Changing a nanobody against a phage antirepressor KilAC domain-containing protein

The target is a phage antirepressor KilAC domain-containing protein from Gammaproteobacteria, possibly a single domain of it.

Target sequence: PKAPKAAFVDHYVDVGTSKSLRETAKILKMPEKAMIERLIEDRLLFRQSGKLLPFASEKVKPLFTVKTGTAECGHNYTQTRVTAEGMRFIAEQYATELML

Starting nanobody, numbered sequentially along the chain: QVKLEESGGGLVQAGRSLRLSCAASEHDDSILYLGWFRQAPGKERESVAVINLVIDRASYADSVKGRFTISRDNAKKTLYLQMNSLKPEDTAVYYCAASYSYSREPDSWGQGTQVTVSS

Structure prediction before any mutation:
Amino acid sequence: PKAPKAAFVDHYVDVGTSKSLRETAKILKMPEKAMIERLIEDRLLFRQSGKLLPFASEKVKPLFTVKTGTAECGHNYTQTRVTAEGMRFIAEQYATELML
Amino acid sequence: QVKLEESGGGLVQAGRSLRLSCAASEHDDSILYLGWFRQAPGKERESVAVINLVIDRASYADSVKGRFTISRDNAKKTLYLQMNSLKPEDTAVYYCAASYSYSREPDSWGQGTQVTVSS
Repeated sequence: PKAPKAAFVDHYVDVGTSKSLRETAKILKMPEKAMIERLIEDRLLFRQSGKLLPFASEKVKPLFTVKTGTAECGHNYTQTRVTAEGMRFIAEQYATELML
Repeated sequence: QVKLEESGGGLVQAGRSLRLSCAASEHDDSILYLGWFRQAPGKERESVAVINLVIDRASYADSVKGRFTISRDNAKKTLYLQMNSLKPEDTAVYYCAASYSYSREPDSWGQGTQVTVSS
């Protein structure tokens, strides 16, 4: 099936309240690039093979989830998303500094 | 939860310095925020300086920026507050506190140490 619930939604269903990094920046009214650069600088996220991934430490894990699945073309993908706690953390630590 | 004990308070003249210490009973990697609060007579307790231990970033109340410095010594399990250029309005009971949640609401408090700044 083209959009099978299992293939797309294994992690997606578990994080239904999570937001993409772009959605997070939009909601918090922060420049997306600046937000991401700051998250990398503070070692919450890192780049690996062109992907943004969260560090695996116990303090970082609750802030993000990682959505995985298989696209229609059959390729696997990985997307880091922001949990409700992550949203609150980013707003409190960065939004007043990076707003606009 | 960690037990916290403050020390280093006292009477000091305005313009002078004082260093507060907060000893933790144990090393606890679950602590997310560690910091200092103060309460002046007739006022509500307020945040003074906080270390966000997720990103190792210190934040300060506007009234103390440039004068106070928060730091910690992991080997000694001790949090410090260096208070320079003290003013009479800094007079308060100072509390060390730790939070285990991202809401930053403290879960553990010390007993408090009195700081009195005379002119």

Every structure and outcome here comes from a computational prediction, and none has been measured in an assay.

1. Against the starting sequence, L53G with A58P is predicted to give a poorer binder. Both positions lie in CDR2, where L53 only grazes target K59 and A58 makes no lasting contact. The model cannot place the mutant with confidence. Glycine loosens a backbone and proline constrains it, so the pair may distort a loop whose other residues do touch the target.

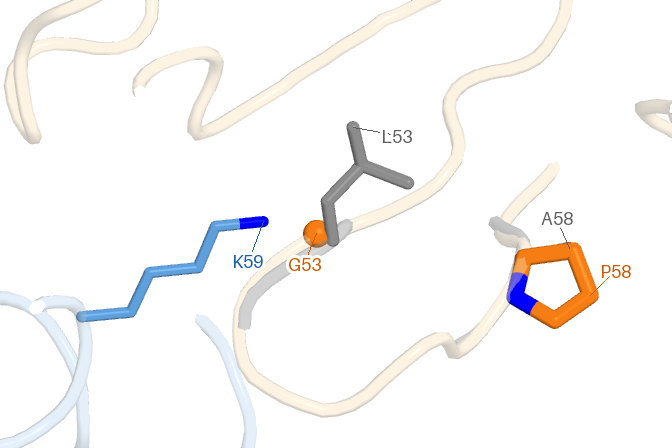
L53G and A58P laid onto the parent's pose near target K59, with old side chains gray, new ones orange and target residues blue. Here and below, any dashes link polar atoms that lie close in one sampled model; the discussion ignores those that don't recur across predictions.

2. The model suggests that S103D leaves affinity for the target much higher than before. In CDR3, S103 has no steady partner, and D103 merely brushes target E92, which hardly explains the gain. The whole binder shifts, however. In the new pose, binder R57 forms a salt bridge with target D42 instead of E97, and binder Y102 adds target F89 to its packing partners. The benefit may come from this reseating. S103D joins the parent sequence.

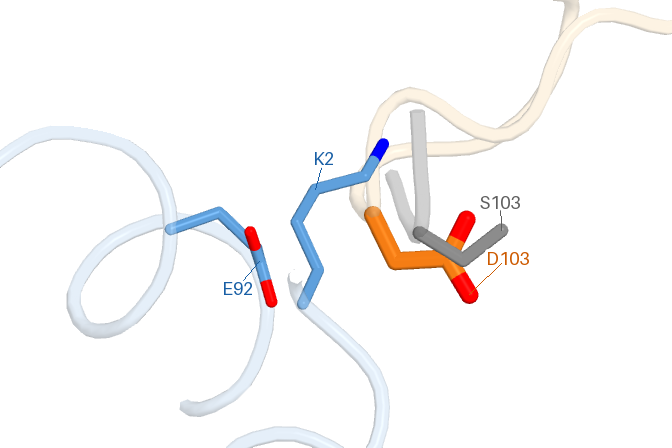
S103D near target K2 and E92, with the old binder laid onto the new pose.

3. For the mutant carrying R104G and E105I, the predicted verdict is an impaired binder. CDR3 residue R104 lightly touches target E92, whereas G104 has no steady contact, and position 105 has none before or after. Over in CDR2, I55 stops packing against target Q93. Losing a positive charge near E92 could matter, as could a more flexible loop, but this mutant alone cannot separate the two changes.

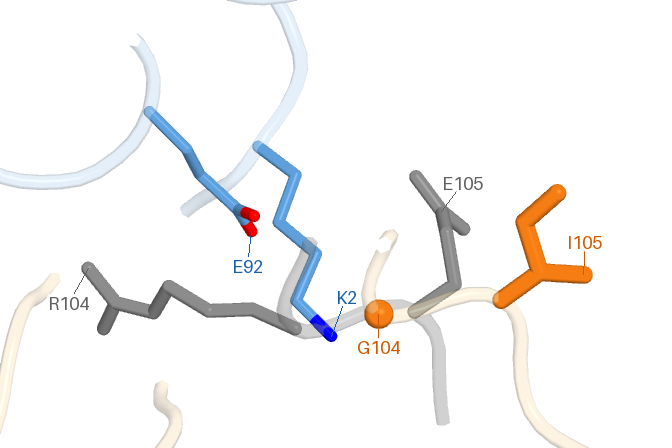
R104G and E105I, shown with target K2 and E92.

4. With E105I alone, the modelled interface is likely about as good as that of the parent sequence. Neither glutamate nor isoleucine holds a contact with the target, and although binder I55 loses its packing on target F89, the overall result hardly moves. This points toward R104G as the costly part of mutant 3. The parent sequence is kept.

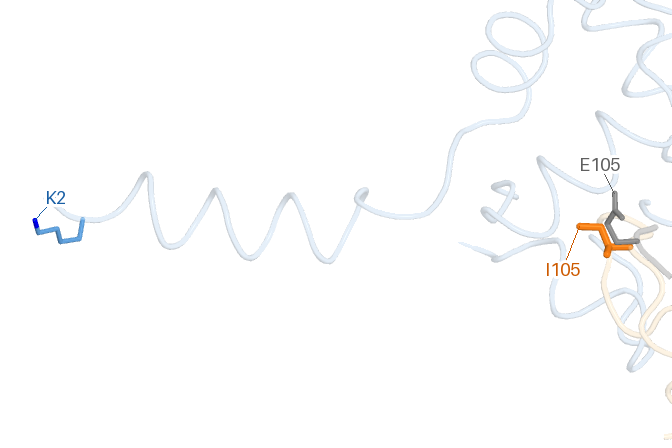
E105I, shown with target K2.

5. Following Y33T, V54I and D103H, the complex is predicted to be far less stable. In the parent sequence, CDR1 residue Y33 grazes target F89, V54 packs against target K59 and F89, and D103 brushes target E92. No reliable pose emerges for the mutant. Isoleucine may crowd the space that valine fills, and histidine replaces the aspartate that helped earlier, but the loss cannot be assigned to any one change.

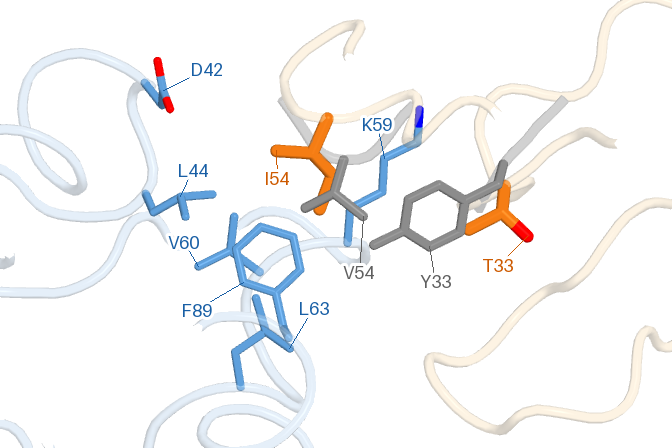
V54I and Y33T, shown with target D42, L44, K59, V60, L63 and F89.

6. Against the parent sequence, Y33K is predicted to give a much poorer binder. The tyrosine's light touch on target F89 gives way to a salt bridge between K33 and target E92. Meanwhile, binder N52 loses its hydrogen bond to target Q93 and simply packs against it. An attractive new charge pair is evidently not enough here. One possibility is that K33 competes with binder R104, which in the parent also sits by E92.

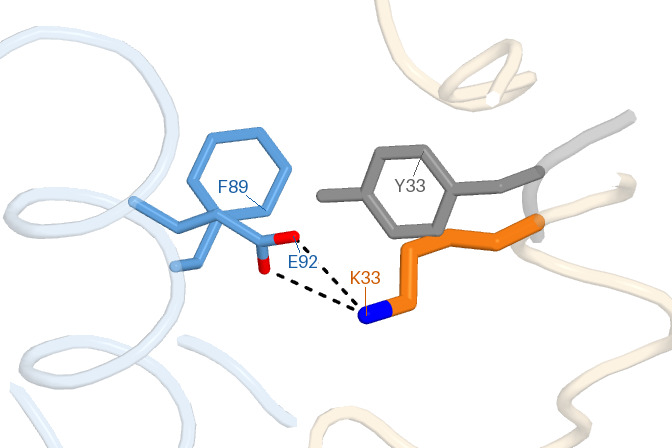
Y33K, shown with target F89 and E92.

7. The model suggests that I31L, Y33I and I55M together leave affinity far lower than before. The parent's I31 hydrogen bonds to target K59 through its backbone, Y33 skims F89, and I55 nestles against target D42, L44, F89 and Q93. The mutant's position on the target is uncertain. All the new side chains are hydrophobic, so shape may be the issue: flexible methionine, for example, need not fit where branched isoleucine does.

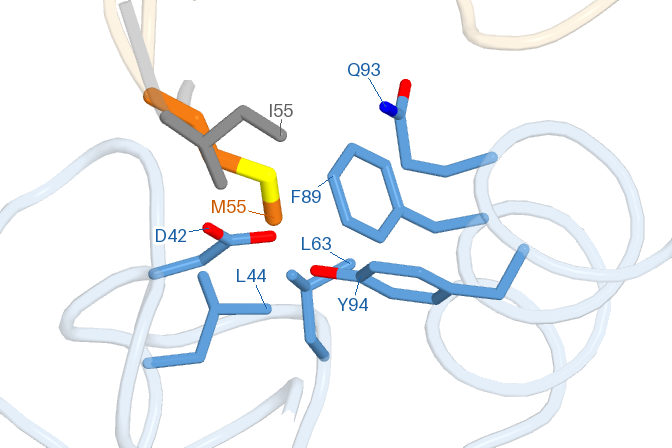
I55M laid onto the parent's pose among target D42, L44, L63, F89, Q93 and Y94.

8. For Y33K combined with E105I, the computed verdict is a severely impaired binder. K33 packs against target E92 and again forms the salt bridge, while I105 stays out of contact. As in mutant 6, binder N52 trades its hydrogen bond to target Q93 for packing, and now Y102 also comes off target P62. Removing the negative charge at 105 does not rescue the lysine.

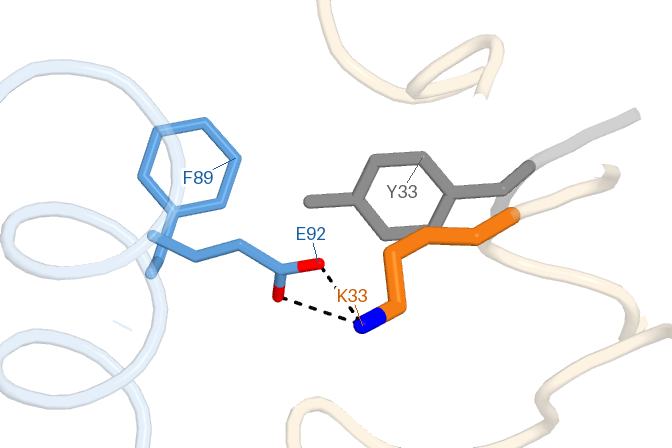
Y33K in the mutant that also carries E105I, shown with target F89 and E92.

9. With Y33G and Y102D, the modelled interface is likely far worse than that of the parent sequence. Y33 has only slight contact with target F89, but Y102 is a central CDR3 residue, hydrogen bonding to the backbone of target K59 and packing against P62, L63, E85 and F89. The model finds no convincing way to dock the mutant. Aspartate would put a small, charged group on a largely hydrophobic patch beside acidic E85, a plausible cause, though the glycine may contribute.

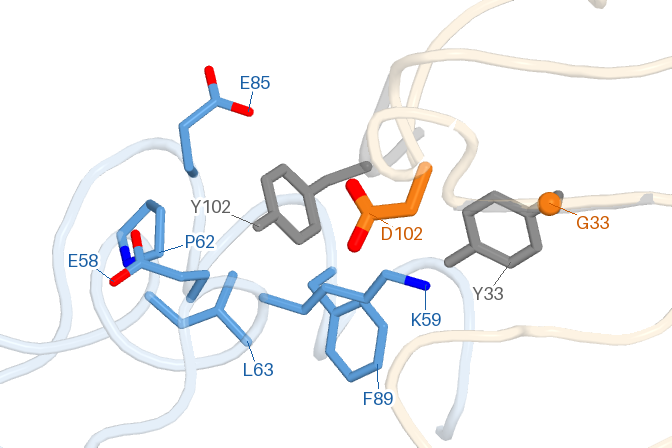
Y102D and Y33G laid onto the parent's pose, with target E58, K59, P62, L63, E85 and F89.

10. Following Y33K and Y102F, the complex is predicted to be much less stable. K33 pairs with target E92 once more. Lacking the tyrosine hydroxyl, F102 loses the hydrogen bond to target K59 and leaves P62 and L63, instead packing on R88 and F89 with a backbone hydrogen bond to E85. Around target K59, binder D29 gains a backbone hydrogen bond and L53 gains packing as L32 lets go. Binder D103 also forms a salt bridge with target R88. The hydroxyl may help position the ring, but Y33K alone is already very costly, so the price of Y102F is unclear.

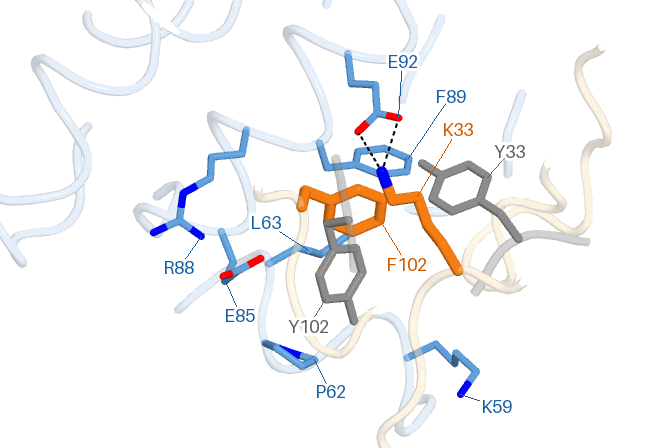
Y102F and Y33K, shown with target K59, P62, L63, E85, R88, F89 and E92.

11. Against the parent sequence, I55R, R57H and R104V are predicted to give a far poorer binder. They replace the isoleucine lying against target L44 and F89, the arginine paired with D42, and the arginine beside E92. No dependable pose remains. A charge at 55 probably suits that hydrophobic spot badly, and mostly neutral histidine is a weak stand-in for a salt bridge, although the changes are not tested separately.

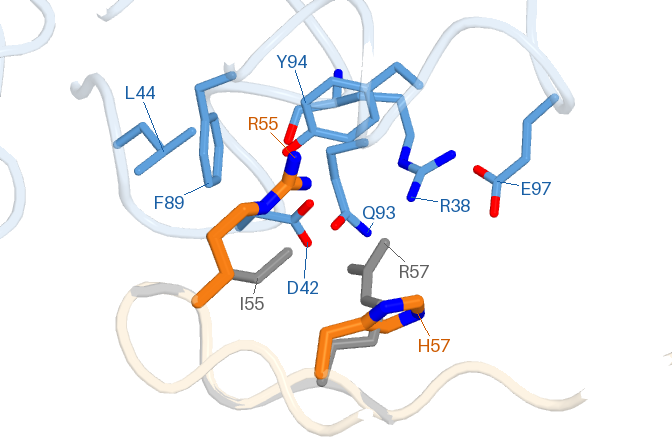
I55R and R57H laid onto the parent's pose, with target R38, D42, L44, F89, Q93, Y94 and E97.

12. The model suggests that R104G by itself leaves affinity lower than before. The light contact with target E92 disappears and the pose shifts, with G104 making a backbone-to-backbone hydrogen bond to target F8. Binder Y33 now packs on F8 and framework residue F37 on target A6 and A7, while Y102 loses target F89. These new contacts near the target's N-terminus apparently do not compensate for disturbing the original site.

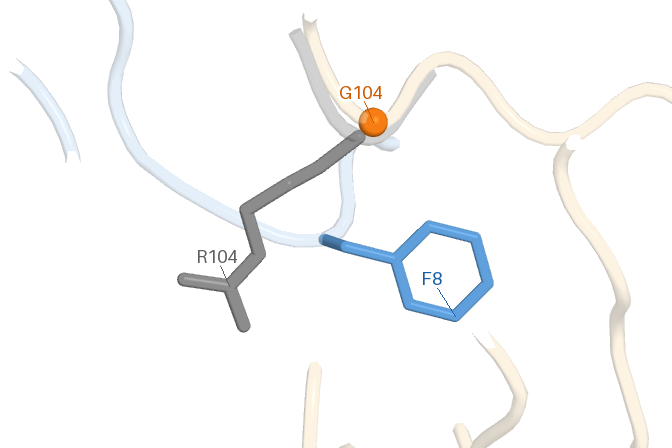
R104G beside target F8, with the old binder laid onto the new pose.

13. For E105G, the predicted verdict is a badly impaired binder. E105 has no steady target contact, yet the mutant cannot be placed reliably, so contacts do not explain the result. Since isoleucine is tolerated here, charge is unlikely to be the reason. Glycine may instead make CDR3 too flexible to present Y102 well.

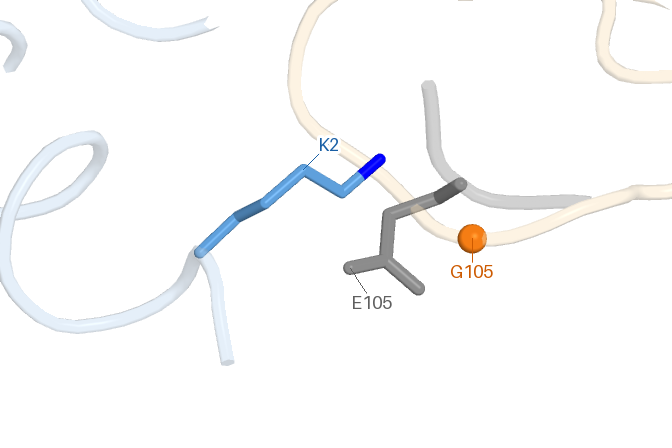
E105G laid onto the parent's pose, shown with target K2.

14. With Y33K, R104G and E105I together, the modelled interface is likely better than that of the parent sequence. K33 exchanges the tyrosine's slight contact with target F89 for the salt bridge to E92, G104 just touches E92, and I105 remains out of contact. This time binder N52 keeps its hydrogen bond to target Q93. None of these changes helps alone, yet adding R104G to mutant 8 turns a large loss into a gain. A reasonable inference is that E92 is best served by a single positive partner, and that removing R104 lets K33 take that role. Whether E105I is needed is untested. All three changes enter the parent sequence.

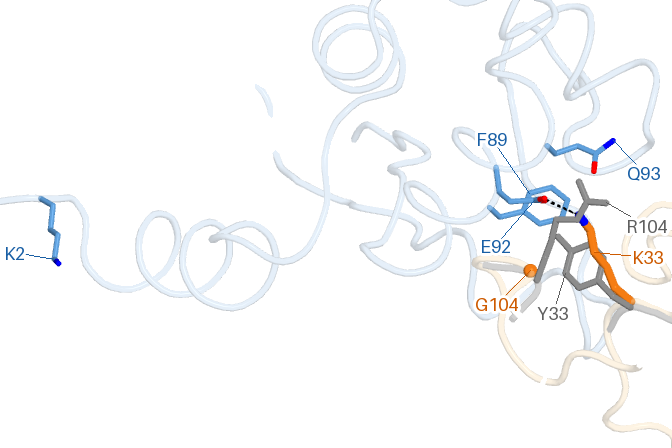
R104G and Y33K, shown with target K2, F89, E92 and Q93.

15. Following N52S and R57K, the complex is predicted to be more stable. N52 packs on target F89 and hydrogen bonds to Q93, whereas the smaller S52 only grazes them, and binder V54 loses its packing on target K59. R57 pairs with target D42 but lies close to the like charge of target R38. K57 escapes that close approach, packs on D42 and forms salt bridges with both E41 and D42. Better charge matching plausibly outweighs the lost contacts, though neither change is isolated. Both are carried into the parent sequence.

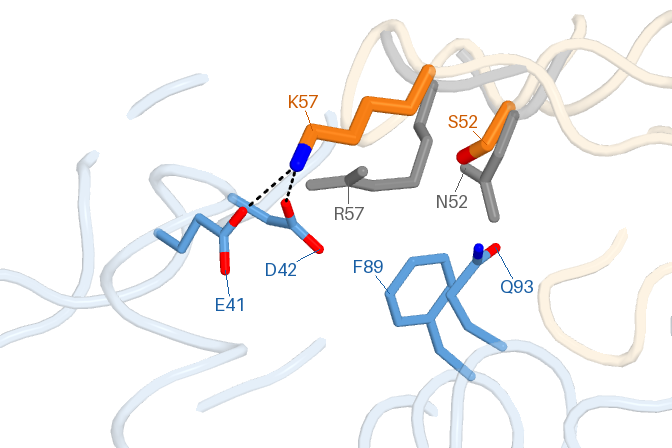
R57K and N52S with target E41, D42, F89 and Q93, the old binder laid onto the new pose.

16. Against the parent sequence, V50E is predicted to leave the binder essentially unchanged. V50, in CDR2, has no steady contact, while E50 brings a negative charge close to target E92. That should be unfavorable, but nearby binder K33 may offset it. The parent sequence keeps its valine.

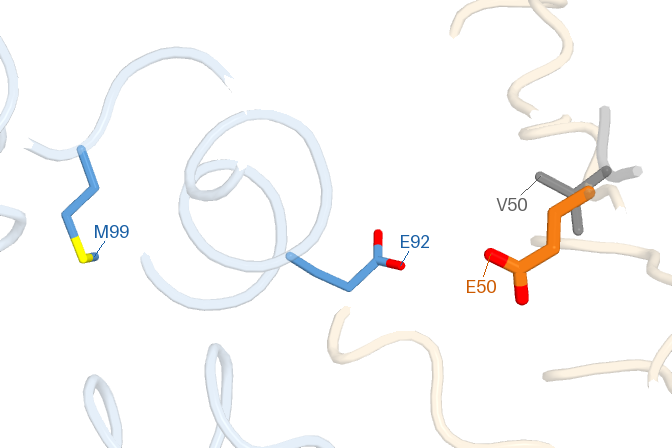
V50E, shown with target E92 and M99.

17. The model suggests that I55V, Y102D and D103G leave affinity far lower than before. Valine shortens the side chain that packs on target D42, L44, F89 and Q93, aspartate removes the ring at 102, and glycine removes D103, which in this parent rests against target R88. The model settles on no trustworthy pose. The result echoes mutant 9, which shares Y102D, but weakening both CDR2 and CDR3 at once leaves the cause open.

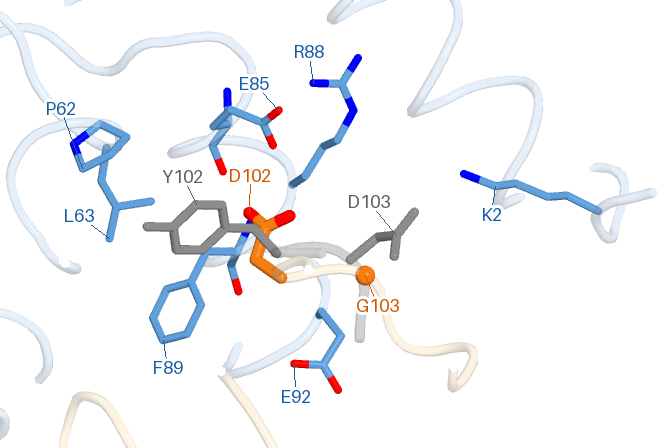
Y102D and D103G laid onto the parent's pose, with target K2, P62, L63, E85, R88, F89 and E92.

18. For V50P, Y102R and D103N, the computed verdict is a greatly impaired binder. V50 has no steady contact, Y102 spans the patch from target K59 to F89, and D103 lies against target R88. The mutant's placement is again uncertain. Proline could disrupt the strand leading into the CDR2 loop, arginine is a poor copy of an aromatic ring, and asparagine drops the negative charge beside R88. Any of these could contribute.

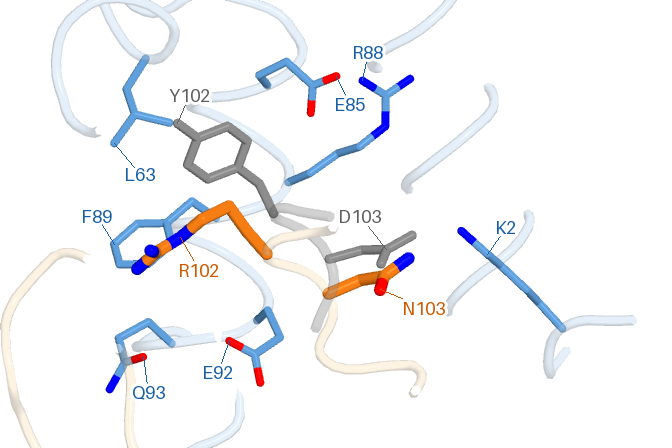
Y102R and D103N laid onto the parent's pose, with target K2, L63, E85, R88, F89, E92 and Q93.

The best design overall is mutant 15, which carries Y33K, N52S, R57K, S103D, R104G and E105I. It is predicted to bind far better than the starting nanobody, and its interface is modelled with confidence.

Final sequence: QVKLEESGGGLVQAGRSLRLSCAASEHDDSILKLGWFRQAPGKERESVAVISLVIDKASYADSVKGRFTISRDNAKKTLYLQMNSLKPEDTAVYYCAASYSYDGIPDSWGQGTQVTVSS

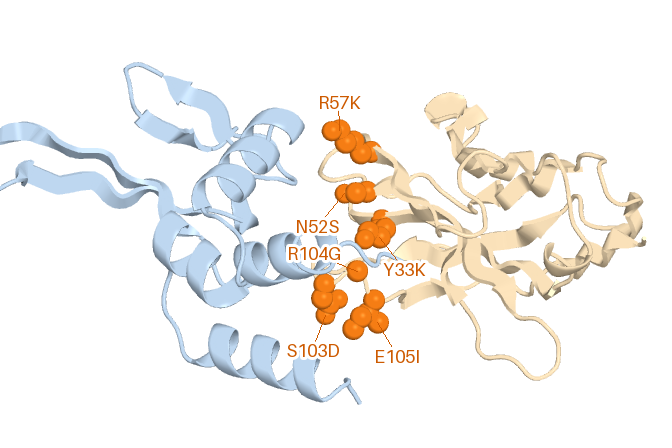
The whole final complex, with the target pale blue, the binder pale orange and side chains that differ from the start as orange spheres.

The predictions favor a binder that covers the hydrophobic surface around helical target residue F89 with V54, I55 and Y102. Branched I55 also reaches target D42, L44 and Q93, while tyrosine at 102 packs on P62, L63 and E85 and hydrogen bonds to the backbone of K59. Every mutant that replaces one of these binder residues fares much worse, though always alongside other changes. CDR1 holds the target's K59 loop through packing by L32 and a backbone hydrogen bond from D29.

Around that core, the predictions favor carefully placed charges: lysine at 57 for target E41 and D42, accompanied by serine at 52; aspartate at 103 beside target R88; and lysine at 33 for target E92, in combination with G104 and I105. They disfavor K33 while R104 remains, G104 without K33, and glycine at 105. With less certainty, they also argue against charged residues at 55 or 102 and against glycine or proline substitutions in CDR2.